Researcher: The target is a DUF2187 domain-containing protein, possibly just one domain of it: MKIKVGQKIKVNVVELKEKKEKFGVIEGIYEHHILINFGAYKSSINKAEIIAGEKFFVRKNREWIKVDKENL

The starting binder is a nanobody of 116 residues: EVQLVESGGGLVQPGRSLTLSCAASGFTVREDQMGWYRQAPGKQRELVAAIFAEFIDYADSVKGRFTISRDNAKNSIYLQMNSLRPEDTALYYCAADLIGNDFNYWGQGTQVTVSS

Folding the sequences together gives this model.
């Protein structure tokens, strides 16, 4: 599934050695990174980081779906 | 298996307050967009408030008077309605966007009547 601006997303991050889930909306899609609006702030996630791990998911049909390299 | 159950409606005088509650089951309110809609007799259903993660949105007619909130531990959302007006009279629905493209699941509604 090709990603698009406006999609609801989840990012799994580690903050202070704790795993956390952050939810946001795709604000921009660029050659090497994706800009995410988390509400209180915006931040970029490198596409290489998305490909390398289980950190980035889009929401569809009550499921968090991992995005493959071909769809970034 | 998905259920949305509203409560807290009633008859109140103008200027008073009410709190609506919506208990959800069959999914987790933390992970999906939730909202409150209302429908007055003879009118189209309209969005009142919506919440997803840290995003909150309100209809212009209720900004500053109504507050949507979420309690993840109780798997519920709420609508605090202050400074109620007769034009707020409507059947209020809790709704969820569980497919990812629009609000697809609805409760039965709770009636709010603002009248002298």
């Amino acid at each position: 599934m090709k990603i698009k601006v406006g999609q609801k997303i989840k990012v799994n991050v580690v903050e202070l050695k704790e795993k956390k889930e952050k939810f946001g909306v795709i604000e921009g899609i660029y050659e090497h990174h994706i800009l995410i609006n988390f509400g209180a702030y915006k931040s970029s996630i490198n596409k290489a980081e998305i490909i390398a791990g289980e950190k980035f998911f889009v929401r569809k049909n009550r499921e968090w779906i991992k995005v493959d390299k071909e769809n970034l | 298996e998905v259920q949305l159950v509203e409560s807290g409606g009633g008859l109140v005088q103008p200027g008073r307050s009410l709190t609506l509650s919506c208990a959800a089951s069959g999914f987790t309110v933390r992970e999906d967009q939730m909202g409150w809609y209302r429908q007055a007799p003879g009118k189209q259903r309209e969005l009142v408030a919506a919440i997803f993660a840290e995003f909150i949105d309100y209809a212009d007619s209720v900004k500053g008077r109504f507050t949507i909130s979420r309690d993840n531990a109780k798997n519920s959302i709420y609508l605090q309605m202050n400074s109620l007006r007769p034009e707020d009279t409507a059947l209020y629905y809790c709704a969820a966007d569980l497919i990812g493209n629009d609000f697809n699941y609805w409760g039965q509604g709770t009636q709010v009547t603002v009248s002298s």

How does it sit?

Modeller: All structures and binding changes here are computed predictions, not laboratory measurements. Numbering runs sequentially along each chain, without an antibody scheme.

In the binder's CDR1, Arg30 forms a salt bridge with target Glu21, while Glu31 and Asp32 pair with target Arg59. Arg30 and Glu31 also rest against target Phe23, and Glu31 hydrogen-bonds to target Trp64 but lies near the like-charged Glu21. Binder Gln33 hydrogen-bonds to target Lys8.

In CDR2, Phe52 lies against target Lys8 and Val25, Ala53 meets target Phe23, and Phe55 covers target Gly24, Val25, Asn37, Phe38 and Gly39. Binder Gly26, Leu98 and Ile99 hold the target loop at Asn61 and Arg62 through backbone hydrogen bonds.

Researcher: What does the binder substitution Asp32 to Glu do?

Modeller: It is predicted to impair binding. Asp32 pairs with target Arg59, and glutamate keeps the charge but adds a methylene. The variant has no reliable pose, so contacts don't explain the loss.

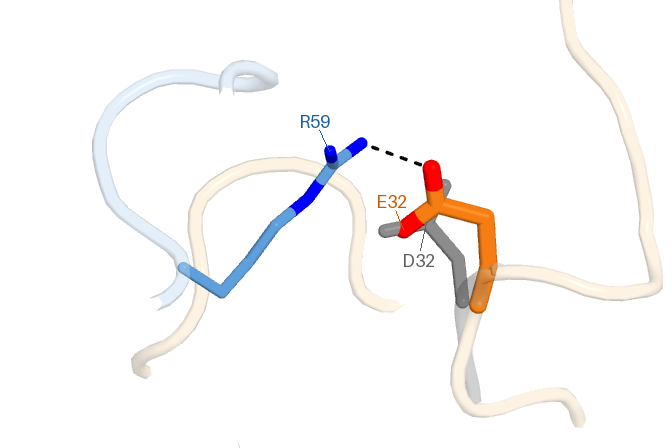
Binder Asp32 to Glu beside target Arg59, with the old side chain gray, the new one orange and target residues blue. Each close-up shows one of several predicted models, with close polar atoms joined by dashes; some don't hold up in repeat predictions, and the text doesn't count them.

Researcher: And Phe52 to Asn?

Modeller: Computed binding goes down. The ring lies against target Val25 and Lys8, whose long side chain is largely hydrocarbon. A small amide probably covers that surface poorly, though its placement is uncertain.

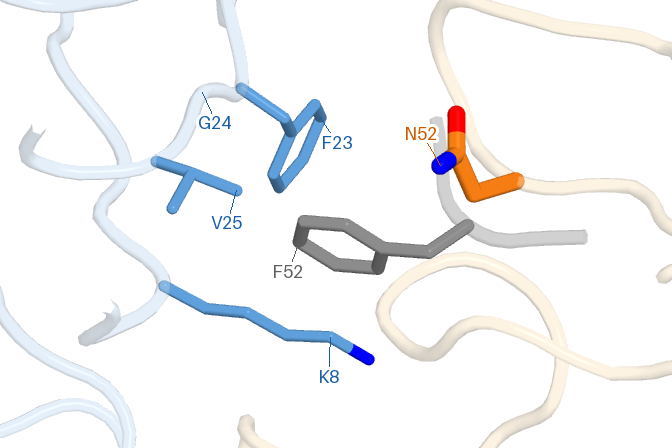
Binder Phe52 to Asn, with target Lys8, Phe23, Gly24 and Val25.

Researcher: What about Arg30 to Glu with Leu98 to Val?

Modeller: The pair is expected to reduce affinity. Reversing the charge could turn attraction to target Glu21 into repulsion, and valine has less reach toward target Arg62. Without a dependable structure or separate variants, neither can be blamed.

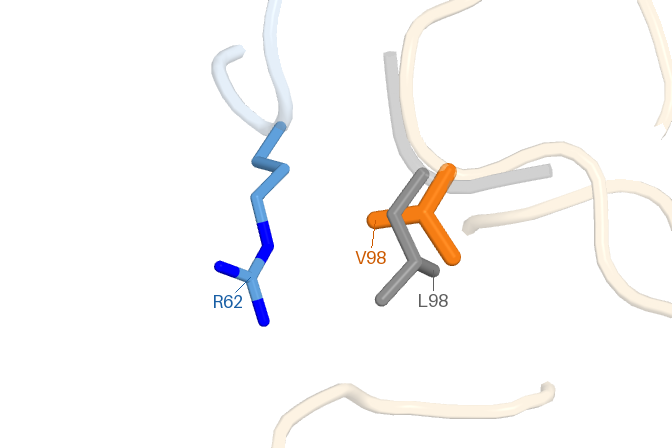
Binder Leu98 to Val beside target Arg62.

Researcher: How does Phe52 to Asp fare?

Modeller: It is expected to be a weaker binder, so the start remains the current lead. The new contacts are unresolved, but like asparagine, aspartate gives up the ring against target Lys8 and Val25. Possible attraction to the lysine apparently doesn't compensate.

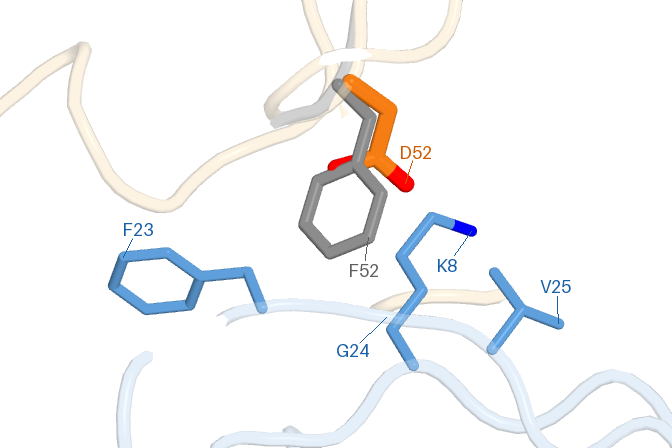
Binder Phe52 to Asp, laid onto the earlier pose near target Lys8 and Val25.

Researcher: Ala53 to Lys together with Gly100 to Asn?

Modeller: This variant is predicted to improve binding and becomes the current lead. Gly100 has no consistent partner, whereas Asn100 offers an amide that hydrogen-bonds to target Gln7. Lys53 keeps alanine's contact with target Phe23, which binder Phe55 now also reaches. Binder Arg30 lets go of target Glu21 and Phe23, but binder Glu31 no longer sits near that glutamate's charge. The added bond and relieved repulsion may both help, and neither substitution can take sole credit.

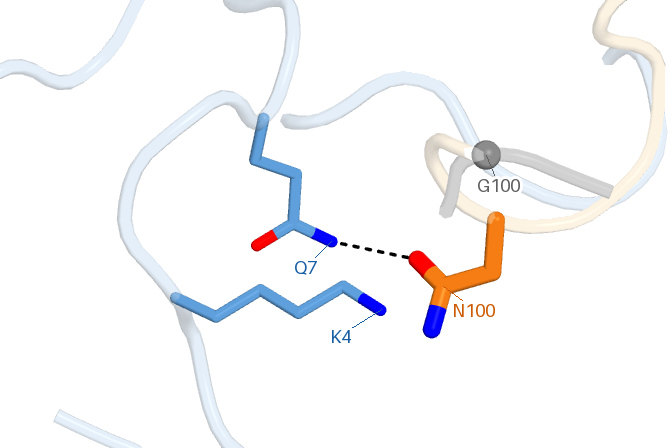
Binder Gly100 to Asn near target Lys4 and Gln7, with the old binder laid onto the new pose.

Researcher: From that lead, Gly26 to Trp, Asp97 to Glu and Asn101 to Leu?

Modeller: Computed binding falls sharply, and no clear pose emerges. In the lead, Asn101 touches target Lys4 and Gln7 and hydrogen-bonds to target Lys8, a bond leucine's side chain cannot make. Tryptophan might disturb Gly26's backbone bond to target Arg62, while Asp97 only grazes Lys8. Their effects can't be separated.

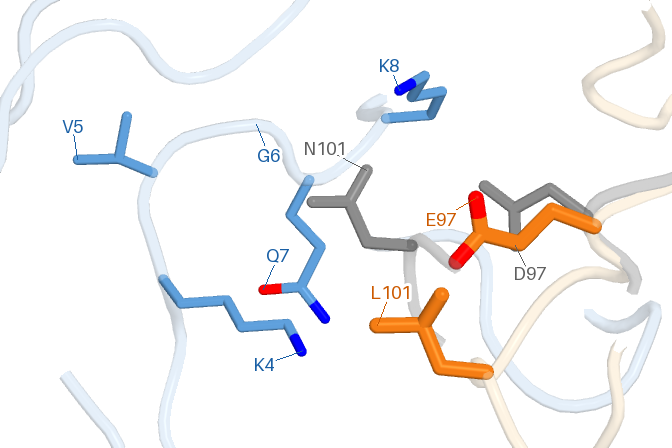
Binder Asn101 to Leu and Asp97 to Glu, overlaid on the earlier pose beside target Lys4 through Lys8.

Researcher: Gly26 to Gln, Asp32 to Ile and Phe55 to Leu?

Modeller: By the model, this variant is far less likely to bind. Isoleucine cannot keep the salt bridge to target Arg59, glutamine may constrain the backbone near target Arg62, and leucine reshapes the contact around target Phe38. With the binder's position unsettled, these remain possibilities.

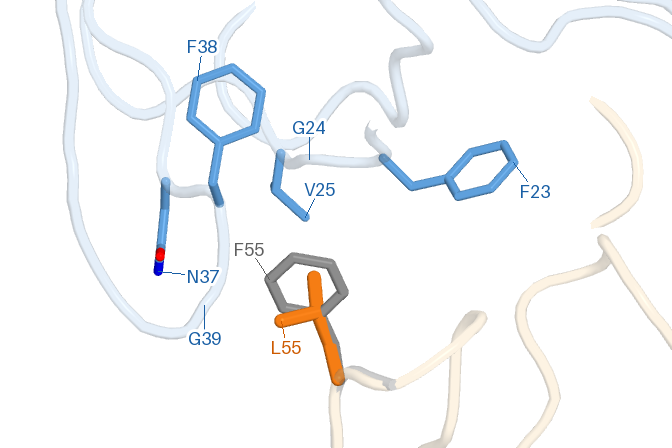
Binder Phe55 to Leu on the earlier pose, near target Phe23, Val25, Asn37 and Phe38.

Researcher: What happens with Glu31 to Met, Phe52 to Asp and Phe55 to Gln?

Modeller: They are expected to reduce affinity greatly. The lead's Glu31 only brushes target Arg59 and Trp64, but its two rings lie against target Lys8 and the patch around target Phe38. Making both polar plausibly costs packing, consistent with Phe52 to Asp alone, although the new arrangement is unknown.

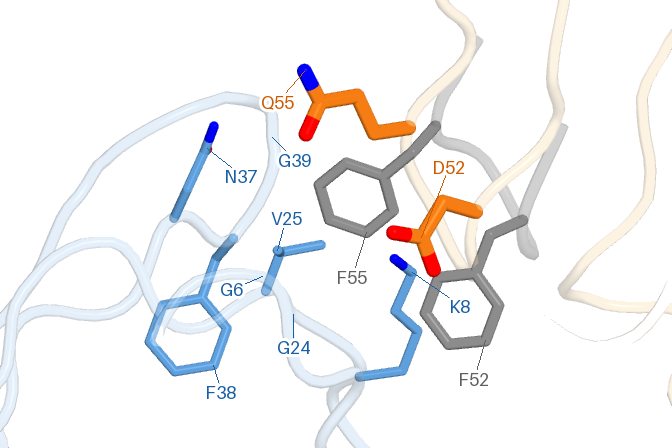
Binder Phe55 to Gln and Phe52 to Asp on the earlier pose, with target Lys8, Val25 and Phe38.

Researcher: And Lys53 to Gly alone?

Modeller: It is predicted to impair binding severely. Lys53 leans on target Phe23, and the glycine variant cannot be placed with confidence. In this lead, removing the side chain may leave that ring poorly covered or loosen CDR2.

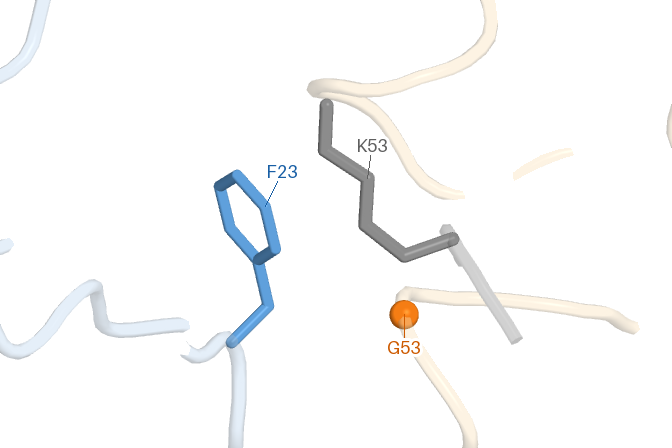
Binder Lys53 to Gly beside target Phe23.

Researcher: Phe55 to Tyr with Asn101 to Ser?

Modeller: That is expected to be a much weaker binder. Tyrosine adds a hydroxyl where Phe55 already meets target Asn37 through Gly39, and serine may be too short to keep Asn101's bond to target Lys8. No trustworthy pose distinguishes these explanations.

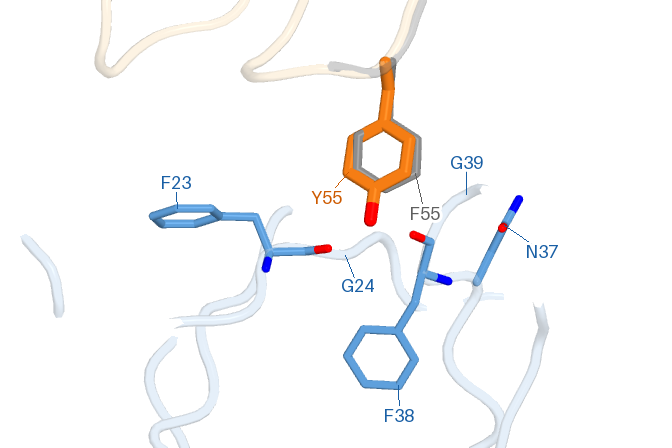
Binder Phe55 to Tyr, overlaid on the earlier pose near target Phe23, Asn37 and Phe38.

Researcher: How about Asp32 to Glu, Phe55 to Ile and Ile99 to Asp?

Modeller: Computed binding is essentially unchanged, so the current lead stays. Glu32 keeps the salt bridge to target Arg59, showing that the longer acid can fit here. Asp99 retains the bond to target Asn61, which uses only backbone atoms. Ile55 settles against target Gly24, Val25 and Phe38. Elsewhere, binder Phe52 gains target Phe23, and binder Asp97 and Asn101 gain polar contacts with target Lys8. Gains and costs may cancel, but the contacts reveal no clear cost.

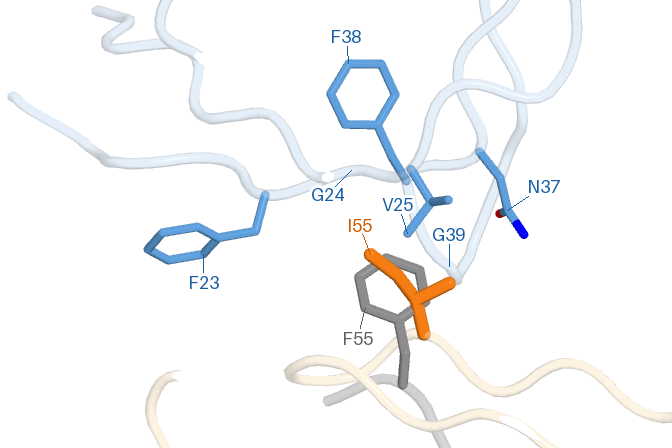
Binder Phe55 to Ile, with target Gly24, Val25 and Phe38.

Researcher: Asp32 to Glu combined with Lys53 to Gly?

Modeller: Predicted binding drops steeply, leaving no reliable structure. The substitutions alter the partners of target Arg59 and Phe23. Lys53 to Gly alone does similar damage in this lead, so it could be enough to explain the drop.

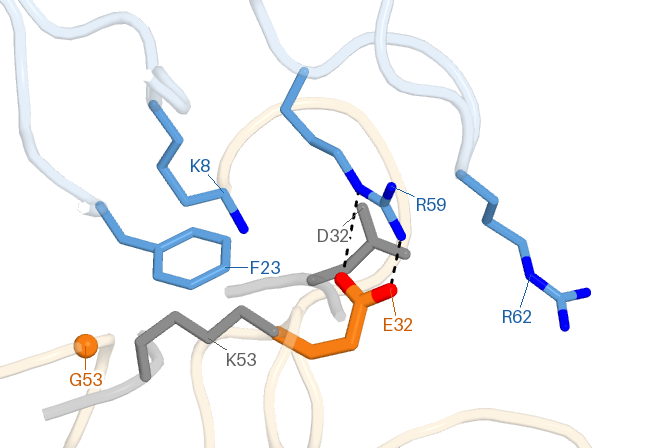
Binder Asp32 to Glu and Lys53 to Gly, with target Lys8, Phe23, Arg59 and Arg62.

Researcher: Phe27 to Leu and Leu98 to Phe?

Modeller: The model makes this variant much less likely to bind. Phe27 only skims target Arg62, whereas Leu98 lies against it and bonds to its backbone. A rigid ring might disrupt that fit, but the pose is uncertain, and losing Phe27 could also reshape CDR1.

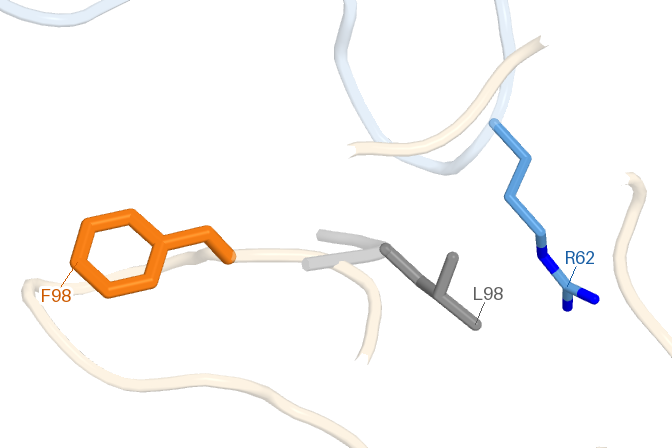
Binder Leu98 to Phe on the earlier pose, beside target Arg62.

Researcher: What about Leu98 to Arg by itself?

Modeller: It is expected to reduce affinity sharply. A positive side chain replaces a nonpolar one against target Arg62, itself positive. Repulsion could undo both the packing and the backbone bond, though no firm pose confirms it.

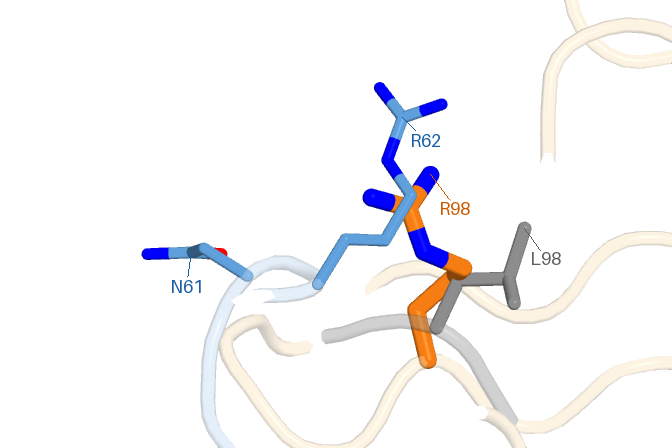
Binder Leu98 to Arg on the earlier pose, with target Asn61 and Arg62.

Researcher: And Phe55 to Ile by itself?

Modeller: Computed binding goes up, making this the current lead. Isoleucine keeps target Gly24 and Phe38 and adds Val25, while giving up target Phe23, Asn37 and Gly39. Binder Phe52 now reaches target Phe23, and binder Asp97 forms a salt bridge with target Lys8. A compact, branched side chain may let neighbouring residues seat better. This also suggests that Glu32, Asp99 or both offset its benefit in the earlier combination.

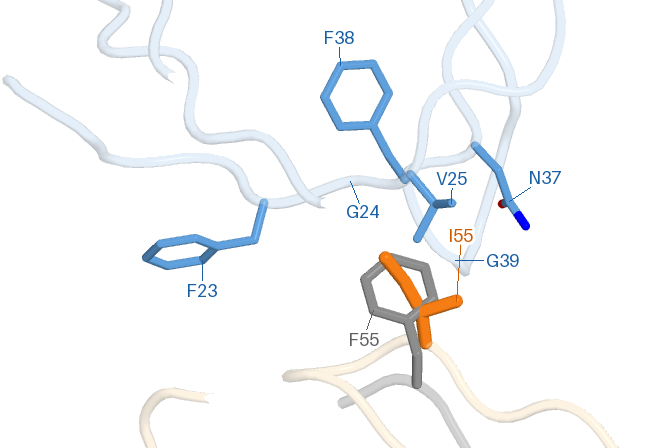
Binder Phe55 to Ile among target Phe23 through Val25 and Asn37 through Gly39.

Researcher: From there, Glu31 to Tyr, Lys53 to Gly and Ile55 to Val?

Modeller: Together they are expected to enhance affinity, and all are kept. Where Glu31 makes only glancing contact, Tyr31 lies against target Phe23, Arg59 and Trp64, with a backbone hydrogen bond to Arg59. An aromatic ring suits those two rings and arginine's flat charged group. Gly53 scarcely reaches target Phe23, and Val55 meets target Val25, Asn37 and Phe38.

Binder Asp32 adds packing against target Arg59, binder Phe52 gains target Gly24 but loses Trp64, and binder Asp97 loses its salt bridge. Tyrosine's coverage of Phe23 may explain why glycine is now tolerated, but no variant isolates that effect.

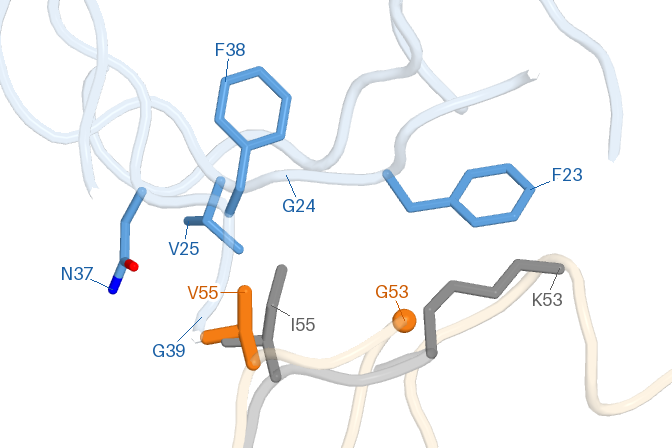
Binder Ile55 to Val and Lys53 to Gly, with target Phe23, Val25, Asn37 and Phe38.

Researcher: Which design ranks best overall?

Modeller: That variant, which differs from the start by carrying Tyr31, Gly53, Val55 and Asn100: EVQLVESGGGLVQPGRSLTLSCAASGFTVRYDQMGWYRQAPGKQRELVAAIFGEVIDYADSVKGRFTISRDNAKNSIYLQMNSLRPEDTALYYCAADLINNDFNYWGQGTQVTVSS

It is predicted to bind far better than the start, with moderate confidence in its interface.

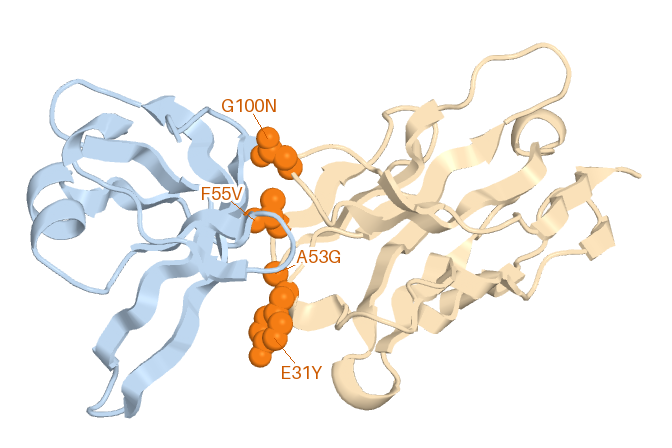
The final complex, with the target pale blue, the binder pale orange and side chains that differ from the start as orange spheres.

Researcher: So what does this target want from a binder?

Modeller: The predictions favor nonpolar coverage of its strands, with polar anchors nearby. That means binder Phe52 across target Lys8 and Phe23 through Val25, and a compact, branched side chain at binder position 55 against target Val25 and Phe38. The best combination also sets binder Tyr31 against target Phe23, Arg59 and Trp64, with binder Asp32 supplying the acid for Arg59.

They favor keeping binder Gly26, Leu98 and the backbone of position 99 along the target's Asn61 and Arg62 loop, and binder Asn101 near target Gln7, although Gly26 and Asn101 change only in combinations. Binder Asn100 is retained, but its hydrogen bond is not among the final design's main contacts.

They disfavor small polar residues at binder position 52, arginine at 98, and glycine at 53 without accompanying changes around target Phe23.